# Designing a nanobody against a rhodanese domain

The target is a rhodanese domain-containing protein from Acuticoccus sediminis.

Target sequence: MTRQVFRHIDVADALTLLDSPGIRVFDIRDKGSYDKRHVDGARHLTILDFETVIKTTARDTVVLVYCYHGFASQEYAAAFCDFGFQTVYSLDGGFEAWAQAVDQPPVRGDAGWLARGQRGAAPRHAAAG

Starting nanobody, numbered sequentially like the target: DVQLVESGGGSVQAGGSLRLSCAASGKTSGIHQMGWFRQAPGKEREGVAAGDVGSGSTYYADSVKGRFTVSLDNAENTVYLQMNSLKPEDTALYYCAALTYGRNPRGGRSVIFYWGQGTQVTVSS

In silico complex, binder last:
């Protein structure tokens, strides 16, 4: 029997993944952290409801699990795979990376300035407001 | 493996109190949450109250908030449930549970549930 292995996903790809129909997002941080701020649509997951989630969620549901920094969520993601979930992600960098990305929107793309036959790539400025 | 042993169940009149205890033994270093579930006859098992071993955060089902208090003794790997203002609808078999970081049968790291045998709580009108 082939069990699935969970996948790592970074924040940029997770933003696109959240558009997937029927995705379930689980926050395994403490309740205070979840209540203060969480990924939109995330459900807080603790020992009290984990068994119910496993029993009542279809195995073809796409699952994204995150914690504070992206480490404990890997063990939870592996557990979902052990129960037969086919597509499971752990968010690299956890909520901390998510919040940083959302609060610092992408720098405006530099248009390629190619007025001559070479690209002088100006680096993006490191300090964003 | 983790073994969980509950105690403290019994019969009380409505409005009364009971205190449940659950001691964990065995490979307890991976336990990161402990808590209490209950199952009344003909109903699905439901979560009641739990706590995080590390942070000390506690969680409650809405039906027991304000009446039940969960606490953990991390040095003894023991979780308690103080049940006050008991109602007949609290009648159930109460189970202790632990959620551990551990290894699945194939040797990979995972999250594993352990369950106790249960202790009966009966609340009469």
């Amino acid at each position: 029997m082939t069990r699935q292995v969970f996948r790592h996903i970074d924040v940029a790809d997770a933003l696109t993944l959240l558009d997937s129909p029927g995705i379930r997002v689980f926050d395994i941080r403490d309740k205070g952290s979840y209540d203060k701020r969480h990924v939109d649509g995330a459900r807080h997951l603790t020992i009290l409801d984990f068994e119910t989630v496993i029993k009542t969620t279809a195995r073809d549901t796409v699952v994204l699990v995150y914690c504070y920094h992206g480490f404990a969520s890997q063990e939870y993601a592996a557990a979902f795979c052990d129960f037969g979930f086919q597509t499971v992600y752990s968010l690299d960098g956890g909520f901390e990376a998510w919040a940083q990305a959302v609060d610092q929107p992408p720098v405006r793309g530099d248009a390629g300035w190619l007025a001559r036959g070479q690209r002088g790539a100006a680096p993006r400025h490191a300090a964003a407001g | 493996d983790v073994q969980l042993v509950e105690s403290g169940g019994g019969s009380v009149q409505a409005g009364g109190s009971l205190r449940l205890s659950c001691a964990a033994s065995g490979k307890t270093s991976g336990i990161h949450q402990m808590g209490w579930f209950r199952q009344a006859p003909g109903k699905e098992r439901e979560g009641v109250a739990a706590g995080d071993v590390g942070s000390g955060s506690t969680y409650y089902a809405d039906s027991v908030k304000g009446r039940f208090t969960v606490s953990l003794d991390n040095a003894e790997n023991t979780v308690y449930l103080q049940m006050n203002s008991l109602k007949p609808e609290d009648t159930a078999l109460y189970y202790c549970a632990a959620l551990t970081y551990g290894r699945n049968p194939r040797g990979g790291r995972s999250v594993i549930f352990y369950w106790g045998q249960g202790t009966q709580v009966t609340v009469s009108s």

All structures here, and all gains and losses in binding, are computational estimates rather than measurements.

## Trial 1: Gln33 to Glu and Phe113 to Leu

Problem: Might this variant be expected to bind more poorly than the starting design, our first incumbent?

Solution: Yes, far poorer binding is expected. In the incumbent, CDR1's Gln33 hydrogen-bonds to the backbone of target Ile47, and CDR3's Phe113 rests against target Ile47 and Phe50. The variant has no reliable pose. Replacing an amide with an acid may spoil the hydrogen bond, but neither mutation is tested alone.

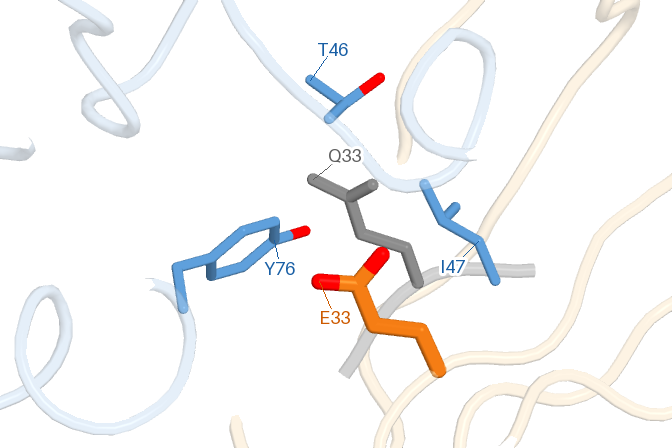
Gln33 to Glu near target Thr46, Ile47 and Tyr76, with the old side chain gray, the new one orange and target residues blue. Here and below, any dashes link polar atoms that lie close in one sampled model; the text goes by what most predictions agree on, which may be fewer bonds.

## Trial 2: Asp52 to Glu and Ser57 to Asn

Problem: Are these CDR2 mutations tolerated without loss of affinity?

Solution: No, a large loss is predicted. Both original residues only graze target Asp30, yet their longer replacements leave the model without a settled pose. Such faint contacts do not explain the result.

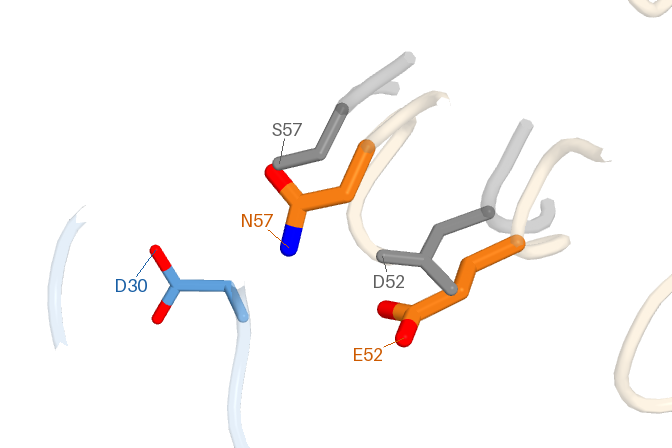
Asp52 to Glu and Ser57 to Asn beside target Asp30.

## Trial 3: Tyr101 to Val and Ser110 to Leu

Problem: Do these CDR3 mutations leave affinity intact?

Solution: No, predicted affinity drops steeply. The binder's Tyr101 lies against target Ala72, Glu75 and Tyr76, while its Ser110 hydrogen-bonds to target Asp82. No dependable pose emerges, plausibly because valine covers less surface and leucine has no hydroxyl.

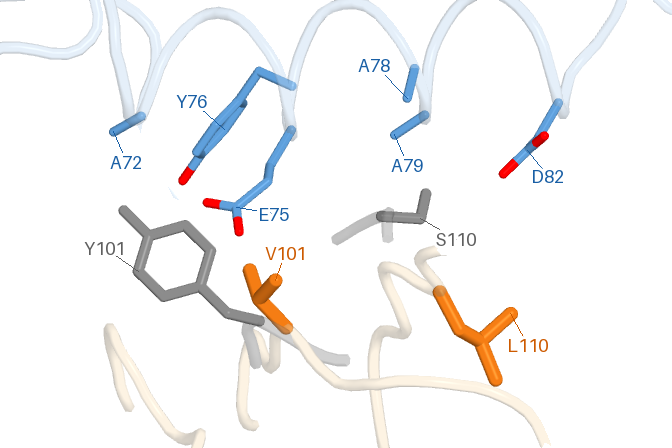
Tyr101 to Val and Ser110 to Leu, overlaid on the incumbent's pose near target Ala72, Glu75, Tyr76 and Asp82.

## Trial 4: Tyr101 to Arg and Ser110 to His

Problem: Would this variant bind more weakly than the incumbent, or more strongly?

Solution: Much more weakly, the model predicts. Arg101 forms a salt bridge with target Glu75 but gives up Ala72 and Tyr76. His110 keeps the hydrogen bond to target Asp82 and touches Ala78 and Ala79. Elsewhere, the binder's Ser55 meets target Asp30, while its Arg106 loses a salt bridge to Asp82. The new contacts apparently cannot repay these losses.

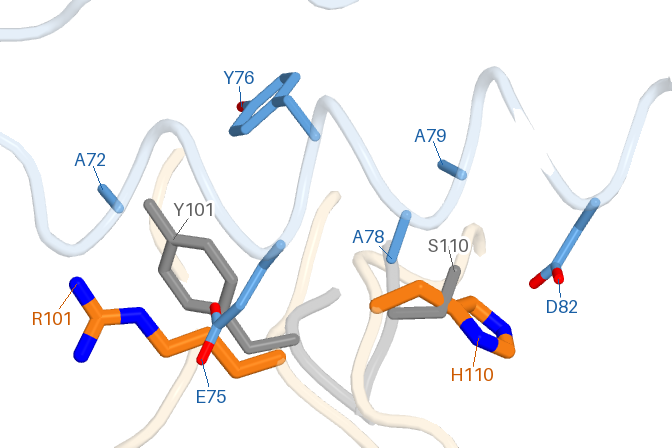
Tyr101 to Arg and Ser110 to His near target Glu75, Ala78, Ala79 and Asp82.

## Trial 5: Tyr101 to Phe and Phe113 to Leu

Problem: Is this variant a weaker or stronger partner for the target?

Solution: Stronger, by prediction, and it becomes the incumbent with both mutations. Phe101 retains target Ala72, Glu75 and Tyr76, suggesting that the ring matters more than the hydroxyl. Leu113 keeps target Ile47 but leaves Phe50, and the binder's Ser110 gains a hydrogen bond to the backbone of target Ala79. Neither mutation can take sole credit, though Leu113's presence here points toward Glu33 as the trouble in trial 1.

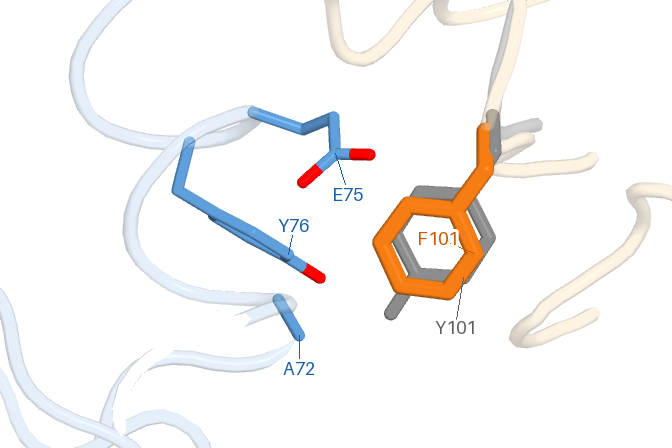
Tyr101 to Phe against target Ala72, Glu75 and Tyr76.

## Trial 6: Ala97 to Met and Asn104 to Ile

Problem: With these CDR3 mutations, does the binder hold the target more tightly than the incumbent does?

Solution: No, computed binding is far weaker. The binder's Ala97 only brushes target Ile47, whereas its Asn104 hydrogen-bonds to target Asp82. The variant cannot be placed reliably. Isoleucine's side chain cannot make that bond, and methionine may crowd the site.

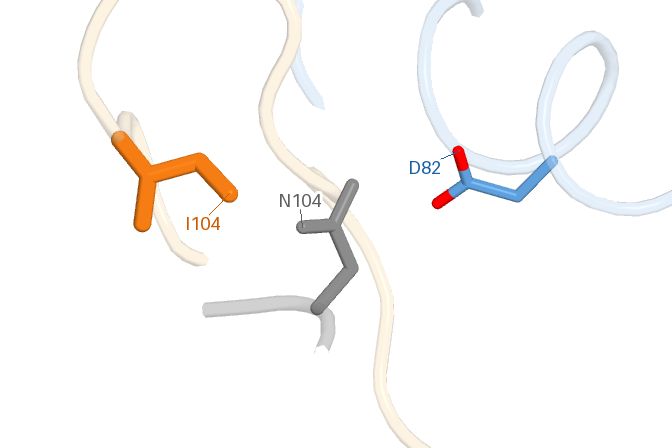
Asn104 to Ile, overlaid on the incumbent's pose beside target Asp82.

## Trial 7: Gly35 to Asn and Ser55 to Thr

Problem: Might these mutations in CDR1 and CDR2 be expected to weaken binding?

Solution: Yes, much poorer binding is expected. The binder's Gly35 and Ser55 lightly touch target Ile47 and Asp30, respectively, and the variant's pose is uncertain. There may be no room for asparagine near Ile47, but the contacts do not settle the cause.

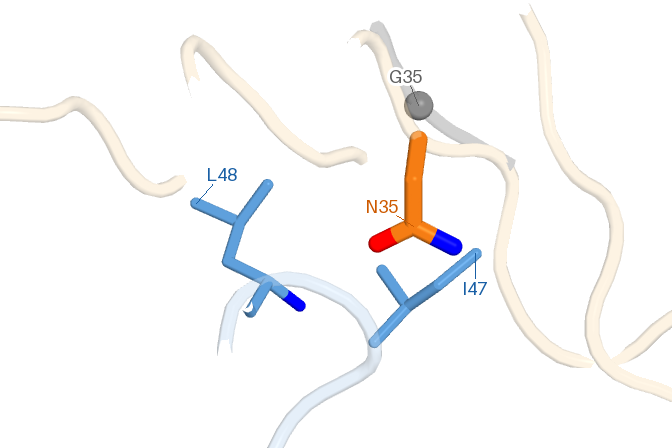
Gly35 to Asn, overlaid on the incumbent's pose near target Ile47 and Leu48.

## Trial 8: Ala50 to Ser and Leu99 to Tyr

Problem: Can the binder take these mutations without losing affinity?

Solution: No, much affinity is predicted to be lost. CDR2's Ala50 sits against target Leu48, and CDR3's Leu99 nestles among target Ile47, Phe50 and Tyr76. No convincing pose remains. Each mutation brings a hydroxyl to a largely hydrophobic surface, where shedding water may be costly.

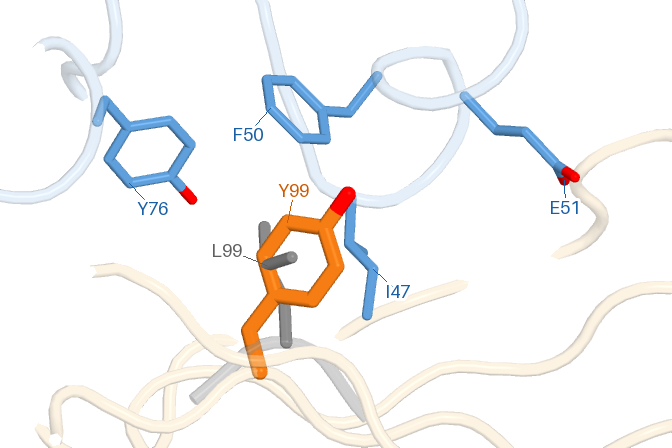
Leu99 to Tyr near target Ile47, Phe50, Glu51 and Tyr76.

## Trial 9: Leu99 to Ser and Val111 to Tyr

Problem: Does affinity survive these CDR3 mutations intact?

Solution: No, modelled affinity drops. Ser99 reaches only target Ile47, and Tyr111 trades target Glu75 and Tyr76 for Phe50. The binder also loses contact between Phe101 and target Ala72, Asn104's packing against target Asp82, and Ser110's bond to target Ala79. The loop seems to sit less snugly.

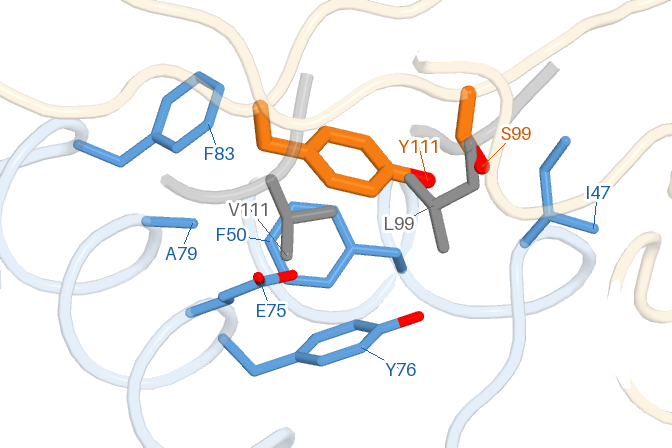
Leu99 to Ser and Val111 to Tyr near target Ile47, Phe50, Glu75 and Tyr76.

## Trial 10: Tyr59 to Trp and Leu99 to Val

Problem: Would this variant bind more weakly or more strongly than the incumbent?

Solution: Far more weakly, according to the prediction. CDR2's Tyr59 lies against target Lys31, His44 and Thr46, and the variant finds no trustworthy pose. Tryptophan may be too bulky there, or valine too short to span target Ile47, Phe50 and Tyr76.

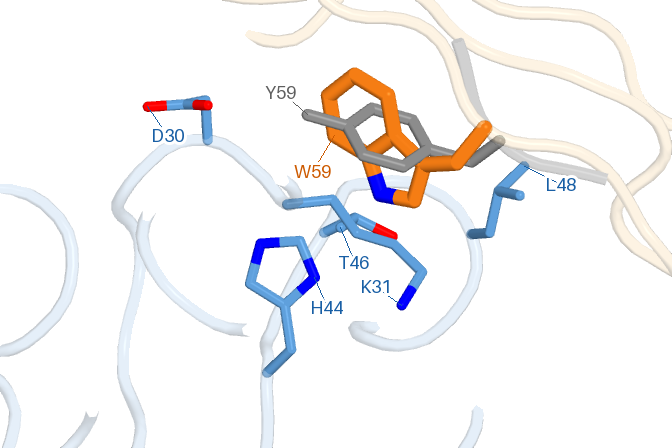
Tyr59 to Trp near target Lys31, His44, Thr46 and Leu48.

## Trial 11: Gln33 to Asp and Tyr59 to Trp

Problem: Do these mutations make a weaker or stronger partner?

Solution: A much weaker one, as computed. The incumbent's Gln33 touches target Thr46 and Ile47 and bonds to the latter's backbone; aspartate is shorter and charged. The pose is again unresolved. Both an acid at binder position 33 and Trp59 have now accompanied repeated losses, though neither is isolated.

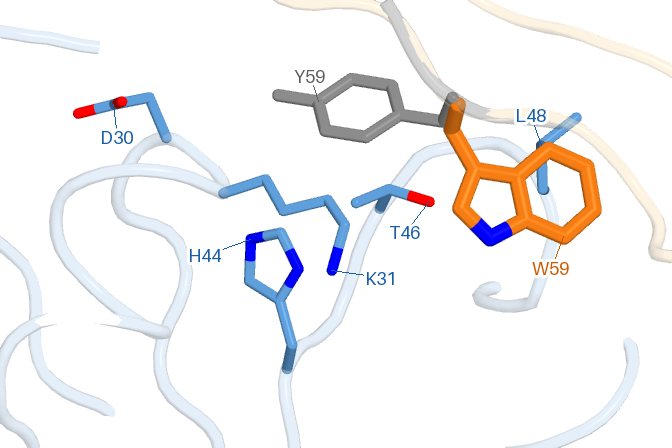
Tyr59 to Trp, overlaid on the incumbent's pose near target Lys31, His44 and Thr46.

## Trial 12: Ser55 to Gly and Leu99 to Phe

Problem: Does this variant bind the target more tightly than the incumbent?

Solution: No, predicted binding is weaker. Gly55 loses a faint contact with target Asp30, while Phe99 keeps all of leucine's partners. The binder even gains a salt bridge from Glu44 to target Lys55 and a backbone hydrogen bond from Val111 to target Glu75. The contacts leave the decline unexplained.

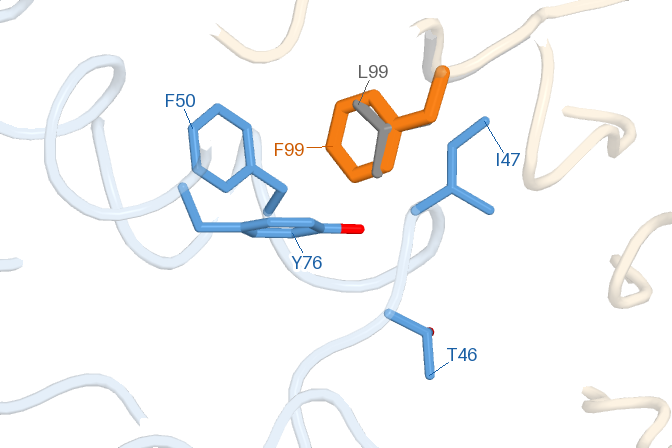
Leu99 to Phe among target Ile47, Phe50 and Tyr76.

## Trial 13: Ser57 to His and Leu99 to Asn

Problem: Might this variant be expected to bind more poorly?

Solution: Yes, far poorer binding is expected. His57 settles against target Asp30, which serine only skimmed, but Asn99 keeps Ile47 while losing Phe50 and Tyr76. The binder's Asn104 packing and Arg106 salt bridge at target Asp82 disappear, as does Ser110's bond to target Ala79. As with Ser99, a polar side chain seems to support CDR3 poorly.

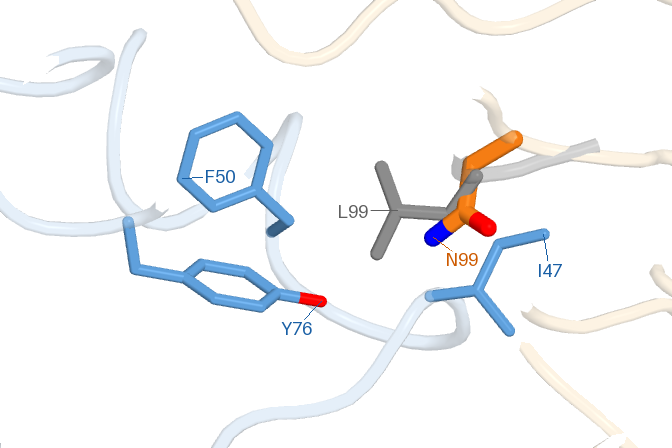
Leu99 to Asn near target Ile47, Phe50 and Tyr76.

## Trial 14: Tyr59 to Glu and Arg103 to Tyr

Problem: Are these mutations tolerated without loss of affinity?

Solution: Yes, predicted affinity even improves, and both pass into the new incumbent. Glu59 keeps target Lys31, exchanges His44 for Leu48 and hydrogen-bonds to Thr46. An acid plausibly suits this spot beside a lysine and a hydroxyl. CDR3 position 103 has no lasting target contact before or after, although an indirect contribution remains possible.

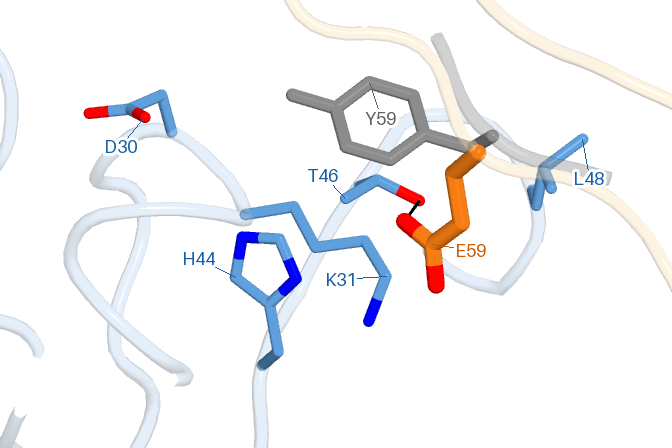
Tyr59 to Glu near target Lys31, His44, Thr46 and Leu48.

## Trial 15: Phe101 to Tyr and Ser110 to Asp

Problem: Do these CDR3 mutations preserve affinity?

Solution: No, computed affinity falls sharply. The incumbent's Phe101 covers target Ala72, Glu75 and Tyr76, and its Ser110 bonds to target Ala79 and Asp82. The variant has no credible pose. Since the starting design accommodates Tyr101, the likelier cause is repulsion between Asp110 and target Asp82.

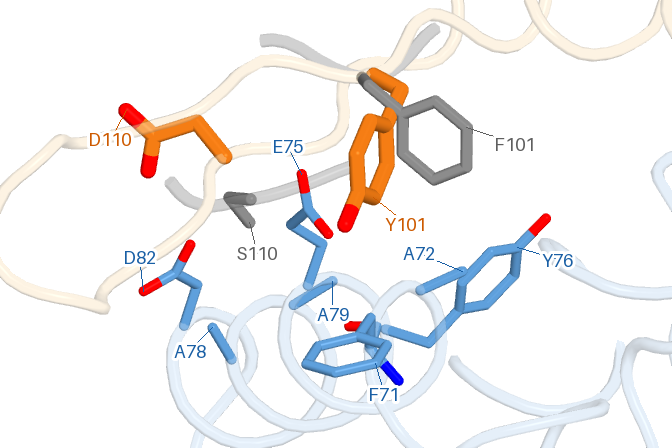
Phe101 to Tyr and Ser110 to Asp, overlaid on the incumbent's pose near target Ala72, Tyr76, Ala79 and Asp82.

## The resulting design

The best design is the incumbent from trial 14, carrying Tyr59 to Glu, Tyr101 to Phe, Arg103 to Tyr and Phe113 to Leu. It is predicted to bind far better than the start, with a confidently modelled interface.

Its sequence: DVQLVESGGGSVQAGGSLRLSCAASGKTSGIHQMGWFRQAPGKEREGVAAGDVGSGSTEYADSVKGRFTVSLDNAENTVYLQMNSLKPEDTALYYCAALTFGYNPRGGRSVILYWGQGTQVTVSS

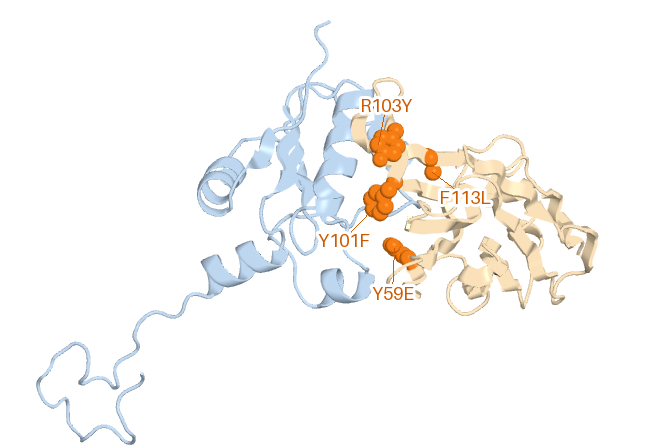
The final complex, with the target pale blue, the binder pale orange and side chains that differ from the start as orange spheres.

## What this target wants

The predictions favor hydrophobic cover for target Ile47, Leu48, Phe50 and Tyr76, supplied by the binder's Phe37, Ala50, Leu99, Val111 and Leu113. Leucine fares best at position 99, and phenylalanine at 101, against target Ala72, Glu75 and Tyr76.

Around this core, they favor matched polar partners. The binder's Gln33 bonds to the backbone of target Ile47, His32 to Tyr76, and Glu59 to Thr46. Its Arg45 and Arg109 pair with target Glu51 and Glu75, while its Asn104, Arg106 and Ser110 converge on target Asp82.

On the binder, the predictions discourage acids at 33 or 110, tryptophan at 59, losing the ring at 101 or the amide at 104, replacing Leu99, and enlarging lightly touching residues. Because every trial pairs mutations, these single-position preferences remain inferences.